# A minibinder for a bacterial restriction endonuclease subunit S

Target, restriction endonuclease subunit S (possibly a single domain of it): MATVQRGASPRPISSYLTEDEDAIPWIKIGDTLSNSKYITSTEQKISQAGAKKSRLLKKGDFILSNSMSYGRPYILQIDGAIHDGWASISDFEETINPDFLYQYLSSQRVQSYWDSKINSGSVSNLNSSIIKSLEINLPSLSTQKRIVAILDKFDELTNSISQGLPKEIELRQKQYEYWSNKLFNLIS

Starting binder: EDIEALNKDSEEIIKLAKKYGFNPDEIVHLLYIVIEIYDEYPDNVEKAKEKVDEVYEYVKEYKRKKLQ

Co-folded model of the target and the binder:
Amino acid sequence: MATVQRGASPRPISSYLTEDEDAIPWIKIGDTLSNSKYITSTEQKISQAGAKKSRLLKKGDFILSNSMSYGRPYILQIDGAIHDGWASISDFEETINPDFLYQYLSSQRVQSYWDSKINSGSVSNLNSSIIKSLEINLPSLSTQKRIVAILDKFDELTNSISQGLPKEIELRQKQYEYWSNKLFNLIS
Amino acid sequence: EDIEALNKDSEEIIKLAKKYGFNPDEIVHLLYIVIEIYDEYPDNVEKAKEKVDEVYEYVKEYKRKKLQ
Repeated sequence: MATVQRGASPRPISSYLTEDEDAIPWIKIGDTLSNSKYITSTEQKISQAGAKKSRLLKKGDFILSNSMSYGRPYILQIDGAIHDGWASISDFEETINPDFLYQYLSSQRVQSYWDSKINSGSVSNLNSSIIKSLEINLPSLSTQKRIVAILDKFDELTNSISQGLPKEIELRQKQYEYWSNKLFNLIS
Repeated sequence: EDIEALNKDSEEIIKLAKKYGFNPDEIVHLLYIVIEIYDEYPDNVEKAKEKVDEVYEYVKEYKRKKLQ
């Protein structure tokens, strides 16, 4: 149901970078924030002509860095274009809750699976074929929402004690990961 | 403490529901209820455990209906 595609870079990129009023946000890893799952703005923009030679995405689409160190998913809150260092996930919202997809892709289960594929030497980075190789039995949308609510509760506890003892923060993070693994194993 | 009690009841409910043939959607729903109970009584673990006993009874009653 979801569409997985690699980004594309128009060559040379300098010919397409622009500040024009109709320019399209050009998404780079430097536009990510360490404490946010969203992409809300970009430092650079690309012309309409450049966007046609790139991978143009809409608000609500997911992106992932193709690098193992950047396999964290991000959700677009703006339209934008992505270069070939990214992969995108789109066309999923009829069957997959976006917050559920974020939690699933961020889970240790998925991250470890991708790590094993890269570390086995089959590929040098995360590509669309490896992303597509994920198999999941999707529960109902209502169950997806319940899973998100459960995991958000544990994530909220971690954030609420962020000024507390480092040991307590670590224990809450382990609690979140424990239940994330348990829930995703349950539905698989 | 409260987190440990939550984890223990959650594990027990999942285990019991699986044994009695609940499907994954139903099990996630039961877990959600257990977590909501503990959230309603953050300073009273004994009250939370008392309410979770009602969830245990629901799961056990479901098996009795299958036997009828």

The site is mostly helical, with Pro139 and Ser140 in an adjoining loop. The binder's first helix faces target Gln175, Tyr178, Trp179 and Lys182, and its second runs along the stretch from Thr143 to Phe154. Throughout, residues numbered up to 68 belong to the binder, and those above 100 to the target.

All structures here, and all verdicts on whether binding rises, falls or holds, come from computation rather than measurement. Each candidate is built on and compared with the template, meaning the best design so far.

## Along the second helix

Q: What does p.Asp25Leu do?

A: It is predicted to weaken binding greatly. Asp25 hydrogen-bonds to target Thr143, which a leucine side chain cannot do. That loss may be the cause, but the candidate has no reliably modelled pose to confirm it.

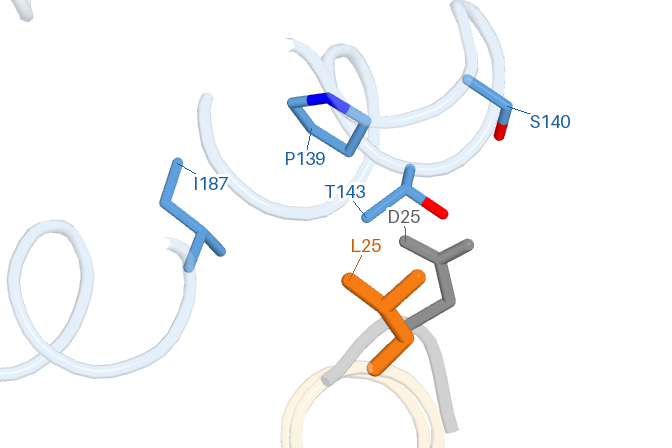
p.Asp25Leu near target Pro139, Ser140 and Thr143, with the old side chain gray, the new one orange and target residues blue. Only one of the repeated predictions is pictured each time, with dashes for its possible hydrogen bonds; the text goes by what most predictions agree on, which may be fewer bonds.

Q: How does p.Asp25Tyr fare?

A: This is a poorer predicted binder. Tyrosine has a hydroxyl, but its long ring may be unable to reproduce aspartate's bond to Thr143. Its own contacts are uncertain.

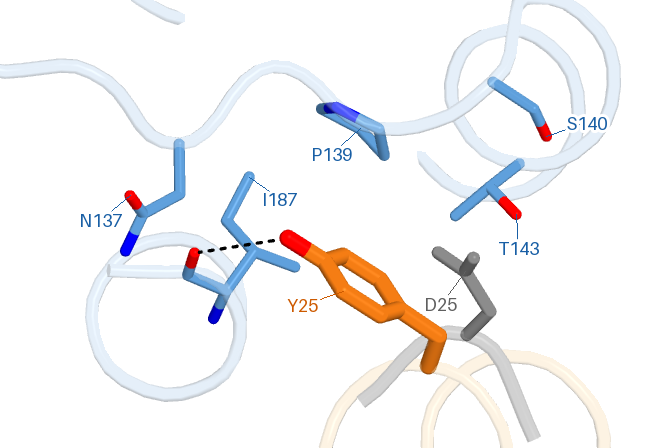
p.Asp25Tyr beside target Pro139, Ser140, Thr143 and Ile187.

Q: What comes of the pair p.Asp25Leu/p.Tyr32Lys?

A: Predicted binding falls sharply. The candidate gives up both Asp25 and the Tyr32 ring that lies against Arg146, Ala149 and Ile150, and it cannot be placed with confidence. Since p.Asp25Leu is very costly alone, the lysine's share is unknown.

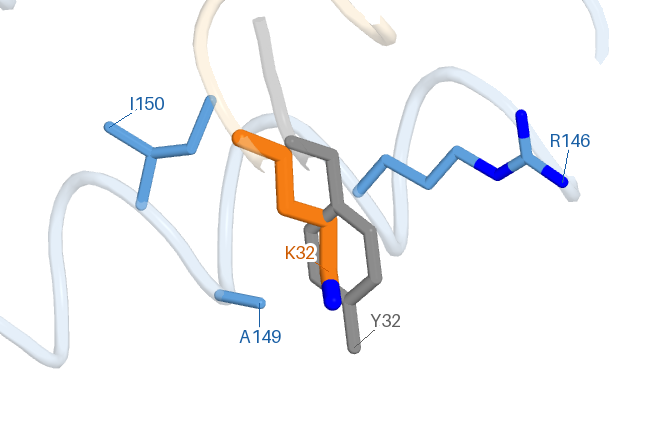
The p.Tyr32Lys substitution with target Arg146, Ala149 and Ile150.

Q: What is the effect of p.Asp39Pro?

A: The result is a much poorer predicted binder. Asp39 forms a salt bridge with Lys153. Proline removes the charge and may distort the helix, although no dependable structure shows which matters.

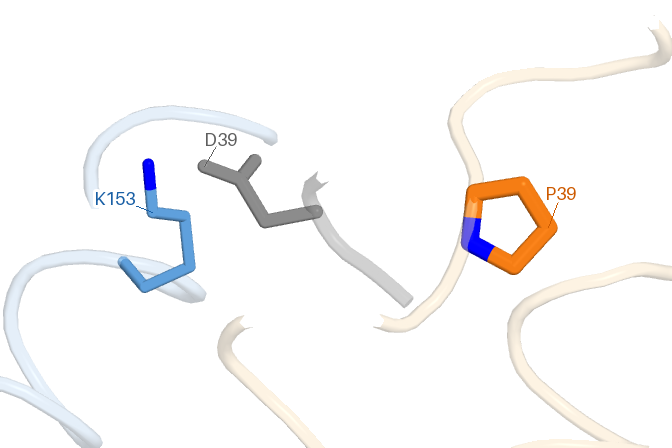
p.Asp39Pro, laid onto the template's pose, near target Lys153.

Q: And p.Tyr32Ile?

A: Binding is predicted to weaken markedly. A short, branched side chain probably cannot cover Arg146, Ala149 and Ile150 as the ring does, but the new arrangement is unresolved.

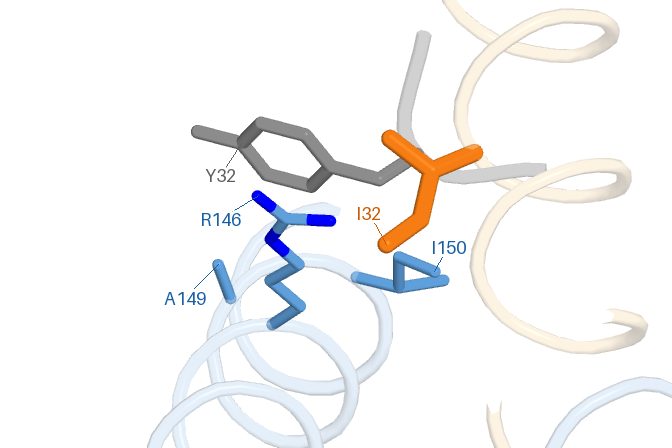
p.Tyr32Ile facing target Arg146, Ala149 and Ile150.

Q: What happens with p.Asp25Ser?

A: Predicted binding is essentially unchanged, and the template keeps Asp25. Serine only grazes Pro139 and Thr143, so the original hydrogen bond to Thr143 appears dispensable. The trouble with leucine and tyrosine may therefore be their largely nonpolar bulk.

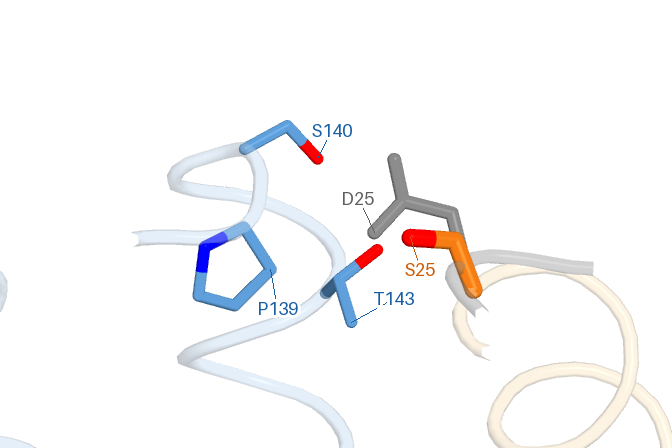
p.Asp25Ser next to target Pro139, Ser140 and Thr143.

Q: Where does p.Val28Ala lead?

A: To a far poorer predicted binder, so the starting design remains the template. Val28 nestles against Thr143 and Ile147. Removing two methyl groups plausibly leaves a gap, though the modelled complex is too uncertain to show one.

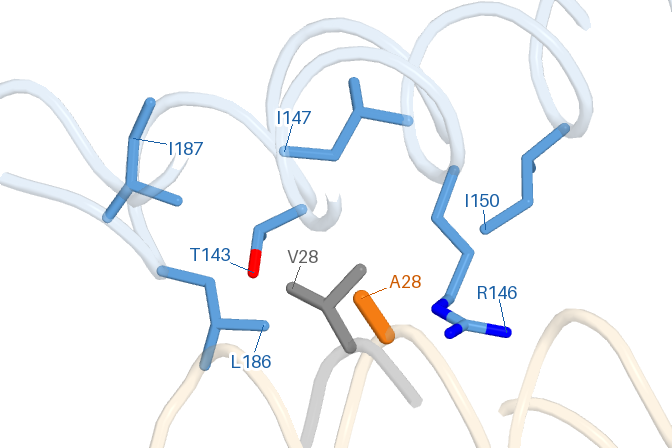
p.Val28Ala among target Thr143, Ile147, Ile150 and Leu186.

## The first helix at Tyr178 and Lys182

Q: How does p.Glu11Asp compare?

A: It is predicted to strengthen binding greatly, and this candidate becomes the template. Asp11 keeps glutamate's hydrogen bond to Tyr178 and salt bridge to Lys182, while giving up its packing against Tyr178.

Elsewhere, Leu6 and Ile35 gain contact with Trp179, and Asn7 with Tyr178. Ile3 loses Arg172, Ile14 loses Trp179, and Leu31 loses Ile150. Making the same polar links with a side chain one carbon shorter may let the helices settle more favorably.

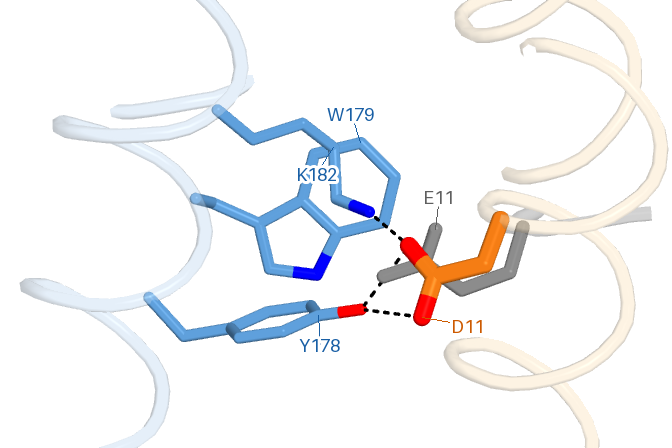
p.Glu11Asp with target Tyr178, Trp179 and Lys182.

## The surface at Arg146 and Ile150

Q: With Asp11 in place, what does p.Tyr32Leu do?

A: It weakens predicted binding. In this template Tyr32 rests on Arg146 and Ile150, and leucine touches both too, so the contacts alone do not explain the drop.

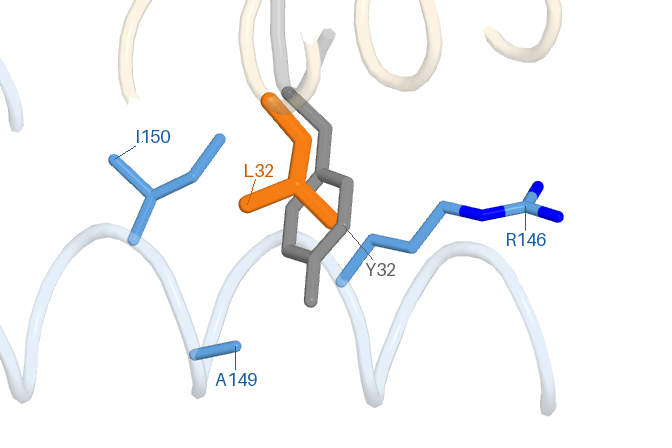
p.Tyr32Leu against target Arg146, Ala149 and Ile150.

Q: What about p.Tyr32Arg?

A: The candidate is a poorer predicted binder, and Tyr32 stays. Arginine retains contact with Arg146 but loses Ile150, and it brings like charges together. Taken with isoleucine and leucine, this suggests that the surface suits a broad aromatic ring.

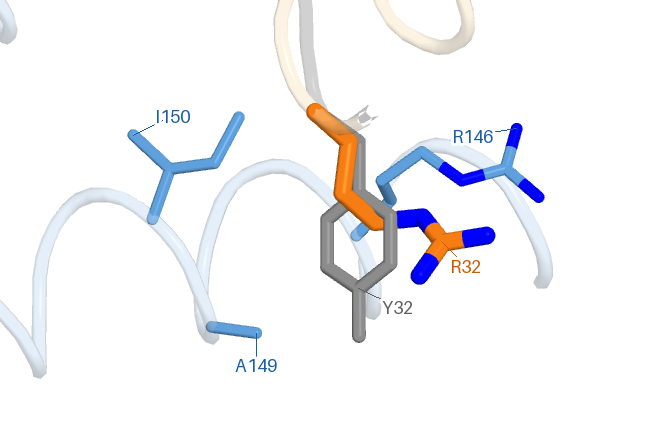
p.Tyr32Arg alongside target Arg146, Ala149 and Ile150.

## Around Trp179 and the Ser140 loop

Q: What follows from p.Asn7Val?

A: Binding is expected to weaken, so Asn7 is retained. Its amide hydrogen-bonds to Gln175 and Trp179, and it leans on Tyr178, whereas valine merely brushes Phe154, Gln175 and Trp179. Leu6 and Ile35 also lose Trp179. New packing by Ile3 and Asp11 apparently does not compensate.

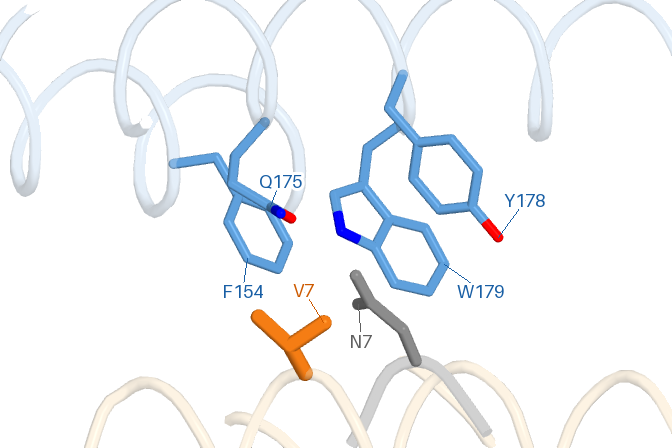
p.Asn7Val amid target Phe154, Gln175, Tyr178 and Trp179.

Q: How does the pair p.Asp25Glu/p.Ile35Val fare?

A: It gives a better predicted binder, and both substitutions enter the template. Asp25 had only been resting against Thr143. The longer Glu25 contacts Pro139 and Thr143, and hydrogen-bonds to Thr143 and to both the side chain and backbone of Ser140.

Val35 keeps isoleucine's contacts with Ile150, Lys153 and Trp179 but loses Phe154, while Tyr32 regains Ala149. The added hydrogen bonds are a plausible explanation, but neither substitution is tested alone.

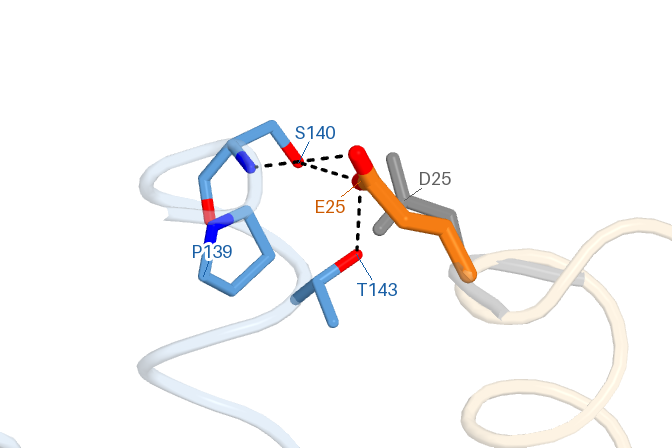
The p.Asp25Glu substitution with target Pro139, Ser140 and Thr143.

Q: What is the result of p.Asp11Thr?

A: A large loss of predicted binding. Threonine makes neither the Tyr178 hydrogen bond nor the Lys182 salt bridge, and only skims Trp179. Although Ile3 recovers Arg172, position 11 seems to need a carboxylate.

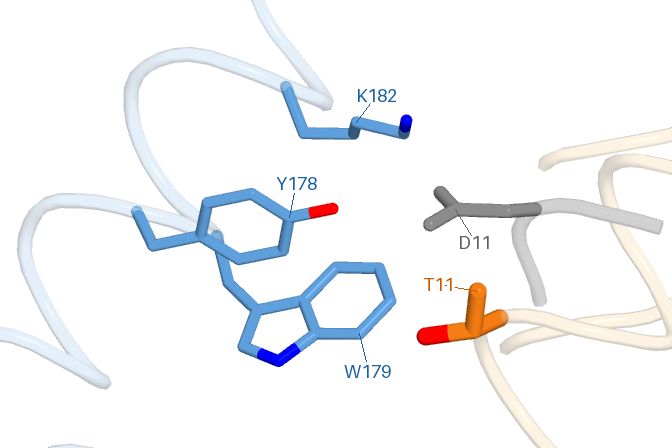
p.Asp11Thr near target Tyr178, Trp179 and Lys182.

Q: And p.Glu25Tyr?

A: This candidate is a much poorer predicted binder, leaving the template as it is. Tyrosine lies against Pro139, Thr143 and Ile187 but forfeits the hydrogen bonds to Ser140 and Thr143. Nearby, His29 gains a hydrogen bond to Arg146, and Tyr32 loses contact with that residue. Extra packing seems a poor exchange for glutamate's polar links.

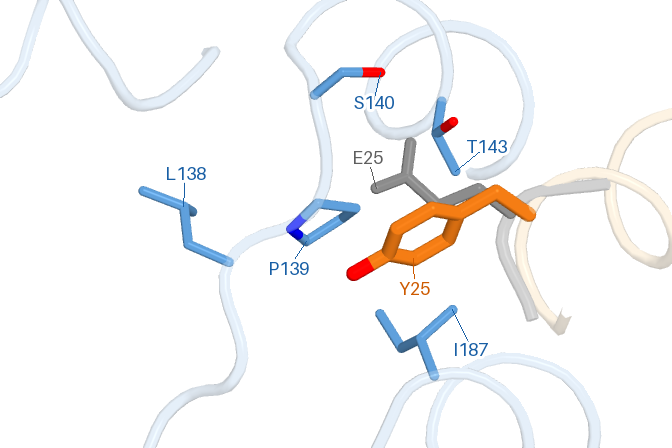
p.Glu25Tyr beside target Pro139, Ser140, Thr143 and Ile187.

## The patch at Phe154 and Arg172

Q: What does p.Ile3Trp do?

A: It is predicted to strengthen binding and is carried into the template. Ile3, in the loop before the first helix, scarcely reaches Gln175. Tryptophan lies against Phe154, Arg172 and Gln175, so its large ring probably covers surface that isoleucine leaves open.

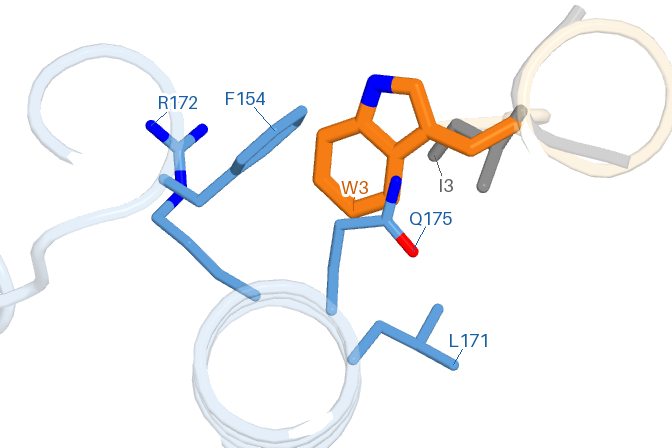
p.Ile3Trp among target Phe154, Leu171, Arg172 and Gln175.

Q: How does p.Trp3Phe compare?

A: Predicted binding holds about level, and the template keeps Trp3. Phenylalanine preserves the contacts with Phe154 and Gln175 and trades Arg172 for Leu171. Either aromatic ring appears to serve.

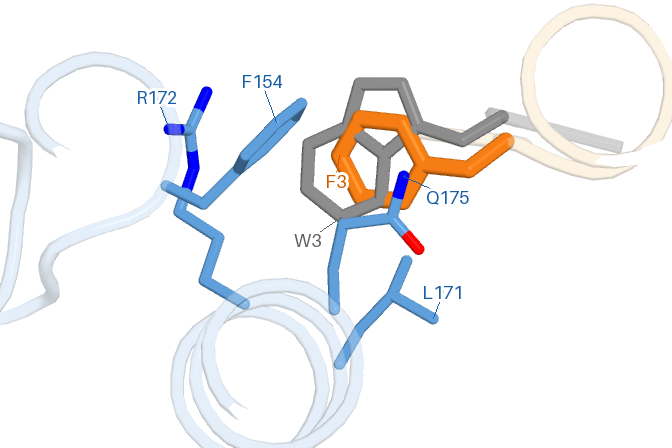
p.Trp3Phe with target Phe154, Leu171, Arg172 and Gln175.

## The whole interface

The best design overall carries p.Ile3Trp/p.Glu11Asp/p.Asp25Glu/p.Ile35Val. It is a far better predicted binder than the start, and its interface is modelled with confidence.

Its sequence: EDWEALNKDSDEIIKLAKKYGFNPEEIVHLLYIVVEIYDEYPDNVEKAKEKVDEVYEYVKEYKRKKLQ

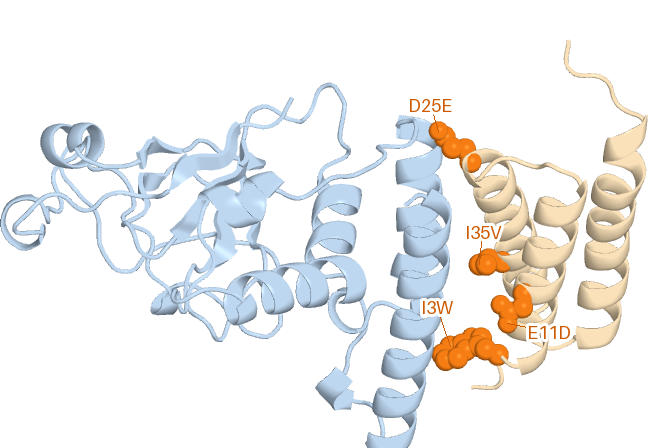
The final complex, with the target pale blue, the binder pale orange and the side chains that differ from the start as orange spheres.

In and just before the first helix, the predictions favor an aromatic residue at position 3 against Phe154, asparagine at 7 to hydrogen-bond with Gln175 and Trp179, and an acid at 11 for Tyr178 and Lys182, with aspartate well ahead of glutamate.

On the second helix, they favor a polar residue at 25, valine at 28 against Thr143 and Ile147, and tyrosine at 32 across Arg146, Ala149 and Ile150. The best modelled combination pairs Glu25, reaching Ser140, with Val35 beside Trp179, while Glu36 and Asp39 form salt bridges with Lys153.

They argue against leucine or tyrosine at 25, alanine at 28, aliphatic or positively charged replacements at 32, proline at 39, and side chains that give up the polar links at 7 and 11.